The target is a DUF302 domain-containing protein from Bacteria.

Target sequence: MISQEQAIGFSVELDEEFESVKEKVIEALKVEGFGVLTEIDVKATLKKKLDVDFHPYQILGACNPPLAYEALKIAPHVGLLLPCNVIVNQITDDRVNVSFIDPVLMMEVASEPALKGVAEDAKARLLRVMASLEGEVD

Starting nanobody, numbered sequentially along the chain: EVQLVESGGGLVQPGGSLRLSCAASDYTSNIEETGWYRQAPGKGREFVAAIDKDGSIDYADSVKGRFTISRDNSKNTVYLQMNSLRAEDTAVYYCAAFVRTPTIRVYWGQGTQVTVSS

The two are predicted to dock like this:
């Protein structure tokens, strides 16, 4: 059943320009120790590969190296779920959604209870990132 | 929708103490975390302290050892005890609640001013 709501992450909507939001997200991630290791420009990729006009949609692969190192030491195969993805998604001309993967849910998918401390630390940091995006209005 | 009301701000001398309170209209909701943020003029909101649903606590490095967050579930209230206050602690302090319904959304209080000045 695909109609039920299933939360794999958390999000905030901002009344700001897409590129400005992306820059704020990258800076807020840095404050919490996350570097962006990968970027996927979905709009550009879909235009190039399929000749499809898609709205601005960016996937950022965010990594906190100490947390990633601990996670990989505990469970090497958890790399299938890394890095922590953050999405910047243009909803309307004036609204941008920023979504974060919930690291605690990633741990549950991986069935690795030994990751609990790392996952909770990562989640707390990403919640702070999300909160900081709202605090820079004006 | 969760409604948050902060109180306890004011003017205090350096080295003084204040206790902030954040009362929620519906703390029985699926609150994942409640925290305190602050915003000084011309700056963004910065994290201060948080307590999650399991009782785990985080502090910003700048306040560790001086500030204490606590929760009284019987009153649906989260507190921030601020000791050894300094001029750089001057800011509007905001309570934030992260509520799952079914995705996590953040809700903010109106803010309470803390001013540390001789």
């Amino acid at each position: 059943m695909i109609s039920q709501e299933q939360a794999i992450g958390f999000s905030v909507e901002l009344d700001e320009e897409f590129e400005s939001v992306k820059e704020k997200v990258i800076e807020a991630l840095k404050v919490e120790g996350f570097g962006v290791l990968t970027e996927i420009d979905v709009k550009a990729t879909l235009k190039k590969k399929l000749d499809v006009d898609f709205h601005p949609y960016q996937i950022l692969g965010a990594c906190n190296p100490p947390l990633a190192y601990e996670a990989l030491k505990i469970a090497p195969h958890v790399g299938l779920l890394l890095p922590c993805n953050v999405i910047v998604n243009q909803i309307t001309d004036d609204r941008v959604n920023v979504s974060f993967i919930d690291p605690v849910l990633m741990m549950e998918v991986a069935s690795e209870p030994a990751l609990k401390g790392v996952a909770e630390d990562a989640k707390a940091r990403l919640l702070r990132v999300m909160a900081s995006l709202e605090g820079e209005v004006d | 929708e969760v409604q948050l009301v902060e109180s306890g701000g004011g003017l205090v001398q350096p080295g003084g103490s204040l206790r902030l309170s954040c009362a929620a209209s519906d703390y029985t909701s699926n609150i994942e975390e409640t925290g305190w943020y602050r915003q000084a003029p011309g700056k963004g909101r910065e994290f201060v302290a948080a307590i999650d649903k399991d009782g785990s606590i985080d502090y910003a490095d700048s306040v560790k050892g001086r500030f204490t967050i606590s929760r009284d579930n019987s009153k649906n209230t989260v507190y921030l005890q601020m000791n050894s206050l300094r001029a750089e602690d001057t800011a509007v302090y905001y309570c934030a609640a992260f509520v799952r319904t079914p995705t996590i959304r953040v809700y903010w209080g109106q803010g309470t001013q803390v001013t540390v000045s001789s």

Everything here is computed, not measured: a structure prediction model supplies the complexes, and each effect comes from comparing its interface scores between designs.

## Candidate 1

The first candidate carries S29D/D54S/P102G/V106L. Classification: predicted affinity-neutral, so the starting design stays the incumbent.

Position 29, in CDR1, has no steady target contact with either residue. In CDR2, Asp54 sits near the target's Glu120, like charge facing like charge; Ser54 removes that clash but finds no steady partner. In CDR3, residue 102 only brushes the target, whether proline or glycine. Val106, also in CDR3, lies against the target's Glu134, and Leu106 adds Ala131. That extra greasy contact is small, which may be why the total hardly moves.

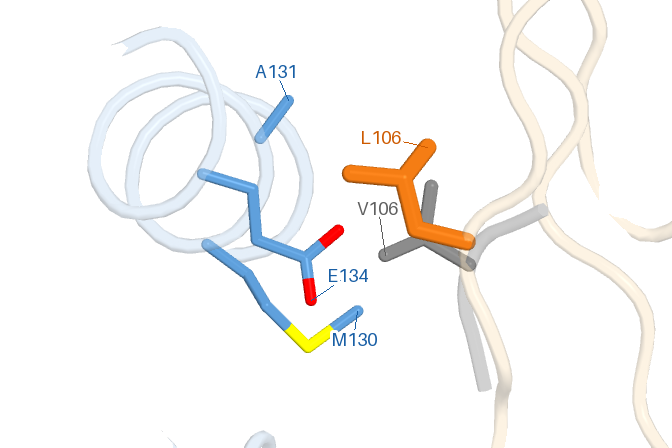
Close-up of V106L, with the old side chain in gray, the new one in orange and target residues Met130, Ala131 and Glu134 in blue. In every panel, a dashed line is a polar contact in that particular model; only those that persist from model to model count as bonds in the text.

## Candidate 2

Next comes D58I/F98M/I104T. Swapped into the incumbent, this set is predicted to impair binding badly, and none of it is kept.

In the incumbent, Asp58 in CDR2 forms a salt bridge with the target's Arg128. In CDR3, Phe98 covers the target's Leu127, Met130 and Ala131, while Ile104 nestles against Phe10 and Leu127. For the new side chains the model offers no placement it trusts, so their contacts can't be read. One plausible reason is that the set gives up a charge pair and trims two greasy contacts at once. The three swaps arrive together, so none can be singled out.

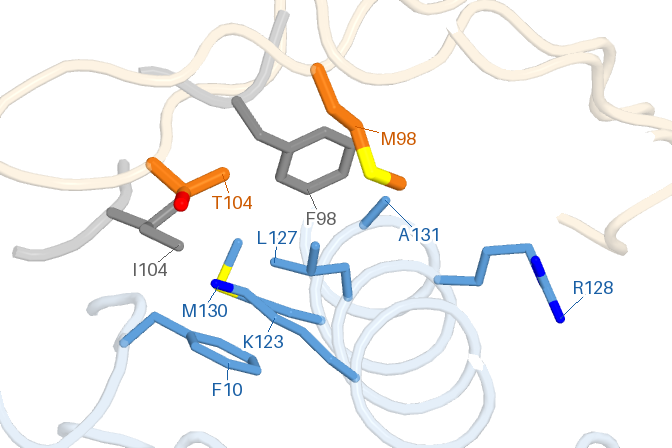
Close-up of I104T and F98M, with target residues Phe10, Lys123, Leu127, Arg128, Met130 and Ala131.

## Candidate 3

Now D58F/P102N. Honestly, this one looks like an improvement, as far as prediction goes, and both swaps carry forward.

At position 58 in CDR2, the salt bridge to the target's Arg128 goes. Phe58 instead lies across the target's Glu120, Asp121 and Ala124. Asn102 in CDR3 touches the target as lightly as Pro102 did. Around them, the binder's Ser56 gains a hydrogen bond to Glu120 and Ile104 reaches Met130, while the framework residues Tyr37 and Arg45 let go of Ala131 and Gly135. A broad aromatic ring probably suits this helix surface better than a single charge pair, though the two swaps are not separated.

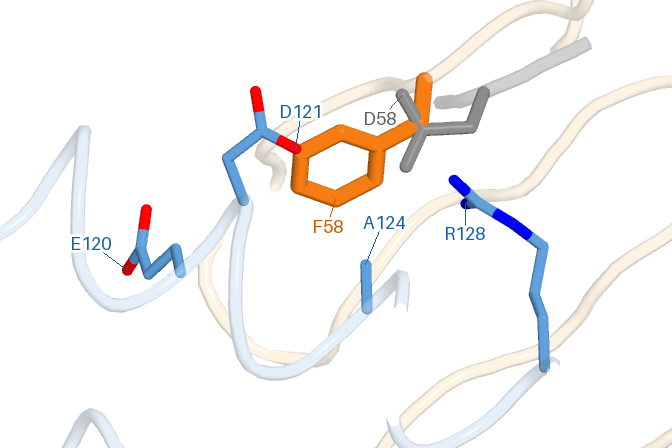
Close-up of D58F, with target residues Glu120, Asp121, Ala124 and Arg128.

## Candidate 4

This candidate has F58Y/F98H. The variant shows poorer predicted binding, and the incumbent keeps both phenylalanines.

Tyr58 in CDR2 holds on to the target's Ala124 but loses Glu120 and Asp121. His98 in CDR3 makes a side-chain hydrogen bond to the backbone of Leu127 and still touches that residue, yet it no longer covers Met130 or Ala131. Nearby, the binder's Glu33 leaves Leu127, Asp54 drops a salt bridge with Lys116, and Ser56 loses its hydrogen bond to Glu120. Histidine is smaller and more polar than phenylalanine, so a thinner greasy contact is a fair guess at part of the cost. The share owed to each swap stays unknown.

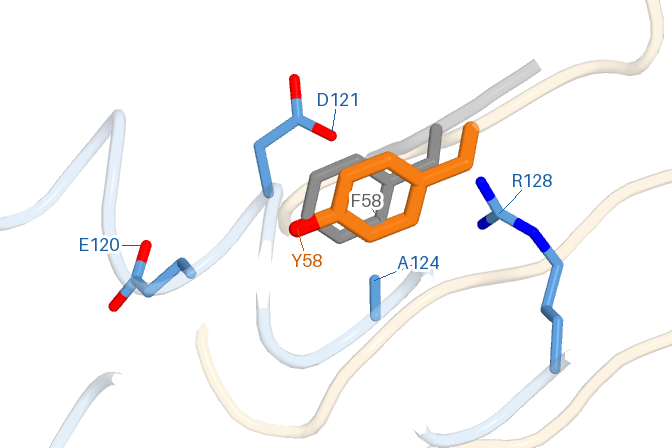
Close-up of F58Y, with target residues Glu120, Asp121, Ala124 and Arg128.

## Candidate 5

Here we have S29F/F98W/T103N. The binder is predicted to be likely tighter than the incumbent, so all three swaps are carried forward.

Phe29 in CDR1 finds no steady contact, just like Ser29. Trp98 in CDR3 gives up Met130 but keeps the target's Leu127 and Ala131, and its side chain adds a hydrogen bond to the backbone of Leu127. Thr103, also in CDR3, already hydrogen-bonds the backbone of the target's Ser11; Asn103 keeps that, adds a bond to the Ser11 side chain and rests against it. Tryptophan pairs a large greasy surface with a polar N–H group, which may suit this spot, but the gain belongs to the set.

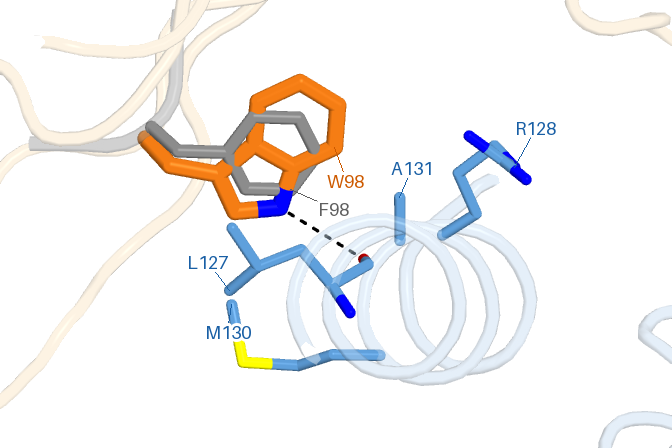
Close-up of F98W, with target residues Leu127, Arg128, Met130 and Ala131.

## Candidate 6

Two CDR3 swaps this time, N103L/R105H. The result is a binder that, by prediction, grips the target far less firmly than the incumbent, and it is set aside.

Asn103 is the residue with two hydrogen bonds to the target's Ser11, one to its backbone and one to its side chain. Arg105 only grazes Met130. In the variant, the model can't place either new residue with confidence. Leucine's side chain can't hydrogen-bond at all, so losing the polar link to Ser11 is the likelier problem, given how little Arg105 touches. That remains an inference, since the swaps come as a pair.

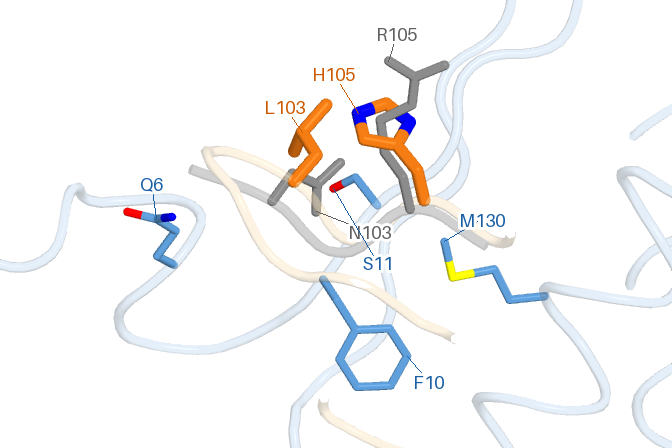
Close-up of N103L and R105H, with target residues Gln6, Phe10, Ser11 and Met130.

## Candidate 7

The swaps are E32N/D54E/I104D. Classification: predicted strongly affinity-reducing. The incumbent stands.

Before the change, Glu32 in CDR1 has a salt bridge with the target's Lys123. Asp54 in CDR2 pairs with Lys116, though it also sits close to the like-charged Glu120. Ile104 in CDR3 fills in against Phe10, Leu127 and Met130. Afterward, no reliable pose emerges for any of the three. Putting a charged aspartate where isoleucine meets three greasy residues is an obvious suspect, but Glu32 loses its charge in the same step, and the contacts can't divide the blame.

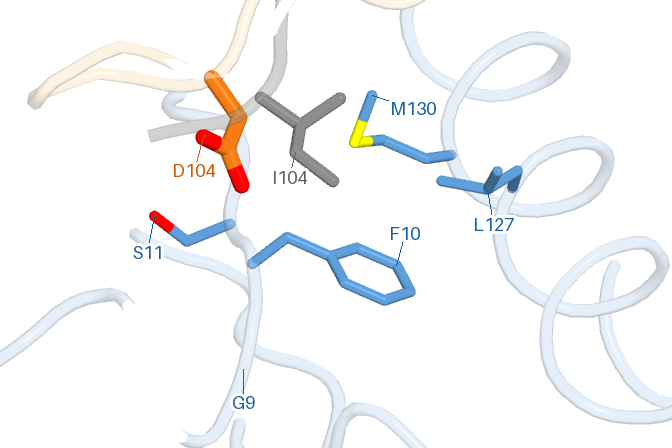
Close-up of I104D, the variant laid onto the earlier design's pose, with target residues Gly9, Phe10, Ser11, Leu127 and Met130.

## Candidate 8

Both swaps fall in CDR2: D54S/F58S. Put into the incumbent, they are predicted to impair binding, so Asp54 and Phe58 stay.

Ser54 trades the salt bridge with the target's Lys116 for a hydrogen bond to Glu120, and the like-charge contact with Glu120 disappears. Ser58 merely skims Ala124 and Arg128, where Phe58 had covered Glu120, Asp121 and Ala124. Serine is small and polar and can't replace that aromatic surface, which is the probable reason for the loss, though position 54 changes too.

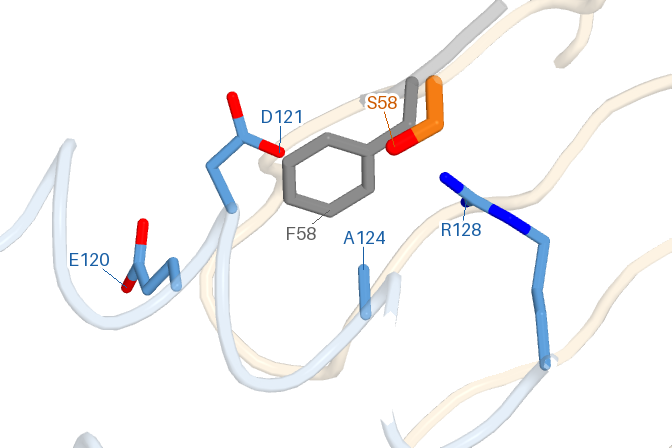
Close-up of F58S, with target residues Glu120, Asp121, Ala124 and Arg128.

## Candidate 9

Four swaps now: D54R/F58V/I104L/V106I. Honestly, it looks like a big step backward in the predictions, and nothing is kept.

In CDR2, the incumbent's Asp54 pairs with the target's Lys116, and Phe58 covers Glu120, Asp121 and Ala124. In CDR3, Ile104 sits against Phe10, Leu127 and Met130, and Val106 against Ala131 and Glu134. The variant's pose is too uncertain to show what replaces them. Arg54 would bring positive charge near positive Lys116, and Val58 is smaller than phenylalanine; either could hurt. The two CDR3 swaps look mild on paper, but this set can't clear them.

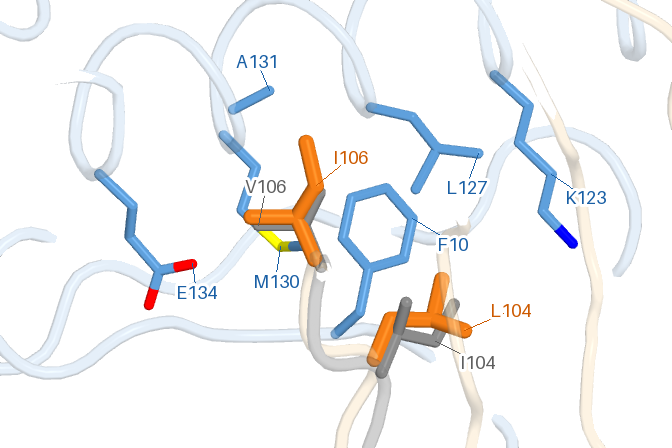
Close-up of I104L and V106I, the variant laid onto the earlier design's pose, with target residues Phe10, Lys123, Leu127, Met130, Ala131 and Glu134.

## Candidate 10

The candidate is D54T/S56G/T101D. It shows essentially unchanged predicted binding, and the incumbent remains.

Thr54 in CDR2 swaps a salt bridge with the target's Lys116 for hydrogen bonds to both Lys116 and Glu120. Gly56, with no side chain to offer, gives up the hydrogen bond to Glu120 and just grazes it. Residue 101 in CDR3 has no steady contact before or after, and Val106 drops its contact with Glu134. Perhaps the new bonds at 54 offset the one lost at 56.

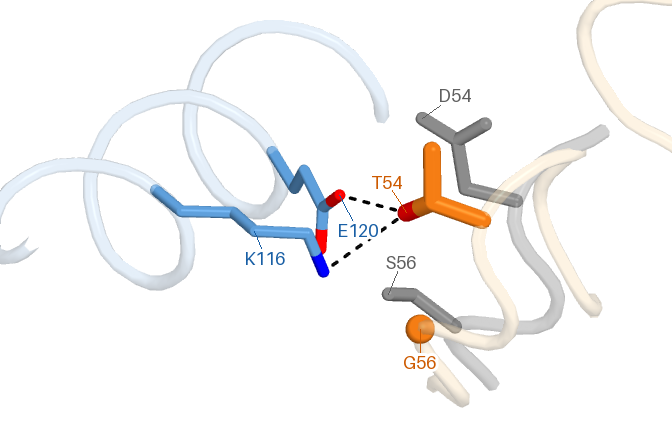
Close-up of D54T and S56G, with target residues Lys116 and Glu120.

## Candidate 11

Next, D54E/W98F/N103R/V106N. This binder is predicted to be likely much looser than the incumbent, and it is dropped.

At stake are Asp54's salt bridge with the target's Lys116, Trp98's place against Leu127 and Ala131 with its bond to the Leu127 backbone, Asn103's pair of bonds to Ser11, and Val106's contact with Ala131 and Glu134. The model can't say with confidence where the replacements go. Phenylalanine can't make tryptophan's hydrogen bond, and arginine is far bulkier than asparagine, so there are several candidate causes and no way to rank them.

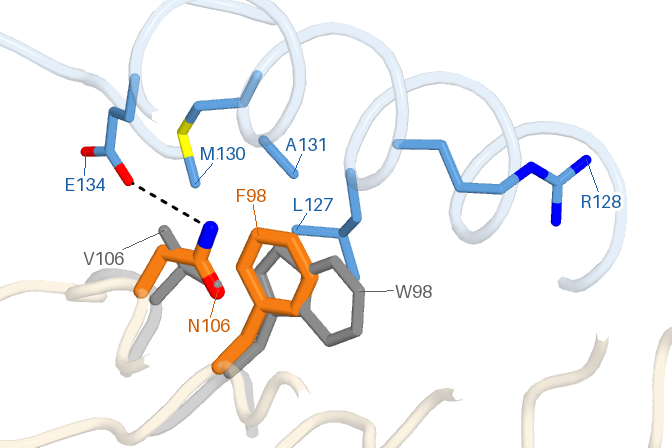
Close-up of W98F and V106N, with target residues Leu127, Arg128, Met130, Ala131 and Glu134.

## Candidate 12

This one combines D54S/I57T/N102G/R105K. By prediction it grips the target more firmly than the incumbent, and all four swaps carry forward.

Only position 54 in CDR2 changes its contacts much. Asp54's salt bridge with the target's Lys116 goes, along with its like-charge strain against Glu120, and Ser54 hydrogen-bonds Glu120 instead. Residue 57, also in CDR2, has no steady contact either way. In CDR3, Gly102 still just brushes Gln6, and Lys105 still just brushes Met130. Val106 loses Glu134. Relief of the repulsion at Glu120 may help, but the contacts don't fully explain the gain.

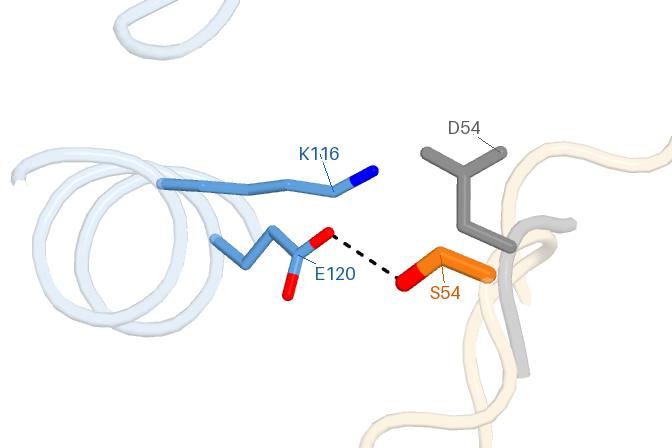
Close-up of D54S, with target residues Lys116 and Glu120.

## Candidate 13

The set is E33W/S54R/F58L/I104W. Classification: predicted strongly affinity-reducing, so the incumbent holds.

Glu33 in CDR1 had rested against the target's Ala124 and Leu127. Ser54 had its hydrogen bond to Glu120, Phe58 its cover over Glu120, Asp121 and Ala124, and Ile104 its fit among Phe10, Leu127 and Met130. None of the new residues gets a dependable position. Two tryptophans are a lot of added bulk for an interface already in close contact, which is a reasonable suspicion and no more.

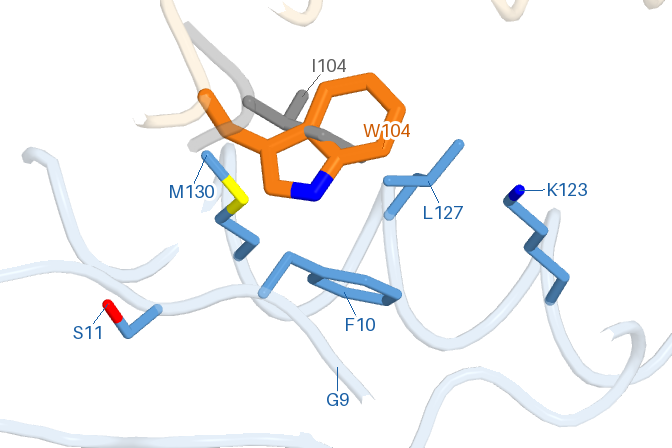
Close-up of I104W, the variant laid onto the earlier design's pose, with target residues Gly9, Phe10, Ser11, Lys123, Leu127 and Met130.

## Candidate 14

Here the swaps are S54D/S56W/N103G. Placed in the incumbent, they are predicted to impair binding severely, and none is kept.

Asp54 regains the salt bridge with the target's Lys116 and, with it, the like charge near Glu120. Trp56 in CDR2 spreads over Lys116, Gly117 and Glu120, a larger contact than Ser56's hydrogen bond. Gly103 in CDR3 loses everything Asn103 had at Ser11 and only skims Gln6. More contact in CDR2 doesn't rescue this candidate; the missing side chain at 103 is a likely contributor.

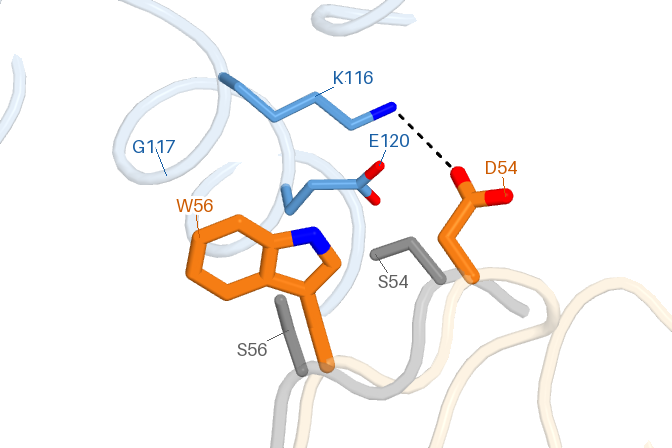
Close-up of S56W and S54D, with target residues Lys116, Gly117 and Glu120.

## Candidate 15

Now D52T/S56K/V106L. Honestly, it looks like a wash in the predictions, and the incumbent stays put.

Thr52 in CDR2 removes a like charge near the target's Glu120. Lys56 gives up a hydrogen bond to Glu120 for light touches on Gly117, Glu120 and Asp121. Leu106 settles on Ala131. Elsewhere, the binder's Phe58, Trp98 and Ile104 each lose one contact, with Glu120, Ala131 and Met130 in turn, and Glu32 comes near the like-charged Asp102. Small gains and small losses may simply cancel.

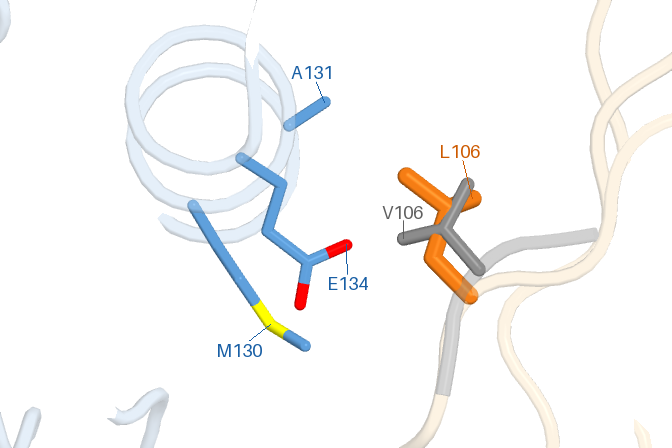
Close-up of V106L, with target residues Met130, Ala131 and Glu134.

## Candidate 16

The swaps are D52I/F58Y/W98H. The variant shows much poorer predicted binding, and the incumbent is unchanged.

Ile52 exchanges a like charge for direct contact with the target's Glu120. Tyr58 stays on Asp121 and Ala124 and bonds to the backbone of Asp121, but leaves Glu120. His98 keeps Leu127, including the backbone bond, and loses Ala131. Glu33 also leaves Ala124, and Ser56 loses its bond to Glu120. Histidine's smaller surface at 98 may matter, but the contacts alone don't account for so large a drop.

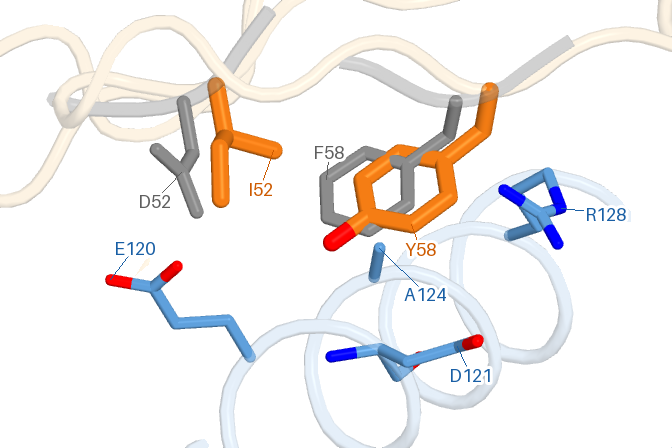
Close-up of F58Y and D52I, with target residues Glu120, Asp121, Ala124 and Arg128.

## The design left standing

The best design overall is candidate 12, predicted to be far better than the start, with a moderately confident interface.

Final sequence: EVQLVESGGGLVQPGGSLRLSCAASDYTFNIEETGWYRQAPGKGREFVAAIDKSGSTFYADSVKGRFTISRDNSKNTVYLQMNSLRAEDTAVYYCAAWVRTGNIKVYWGQGTQVTVSS

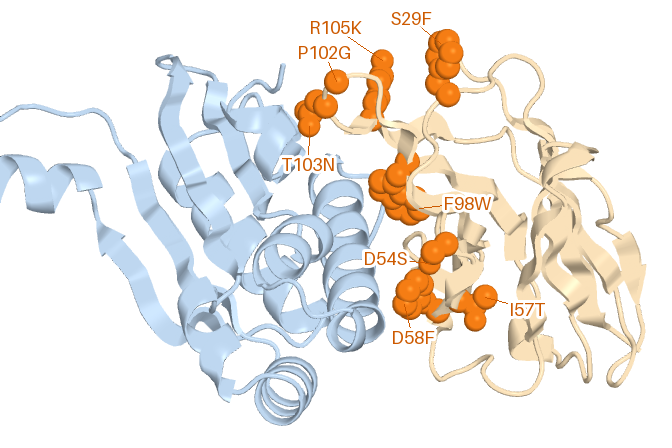
The whole final complex, target in pale blue and binder in pale orange, with the side chains that differ from the start as orange spheres.

## What this target wants from a binder

The predictions favor a greasy core edged with polar contacts. At 98, they favor a large aromatic: tryptophan arrives with a gain, while methionine and histidine appear only in losing sets. At 104, isoleucine faces the target's Phe10, Leu127 and Met130, and every set that replaces it does far worse, though never on its own. At 58, phenylalanine over Glu120, Asp121 and Ala124 is favored; tyrosine, serine and smaller greasy residues all come with losses.

At 103, asparagine suits Ser11, and leucine, arginine and glycine all sit in sets that fall hard. At 54, a small polar residue such as serine or threonine seems enough near Glu120, while arginine and glutamate turn up only in poor company. Glu32 and Arg100 supply salt bridges to Lys123 and Asp102; the first is changed only within a losing set, the second never.

Positions 56, 102 and 106 look more forgiving, at least for some swaps. What to avoid, with the doubt that bundled swaps leave, is charge at 104, lost polarity at 103 and a shrunken side chain at 58 or 98.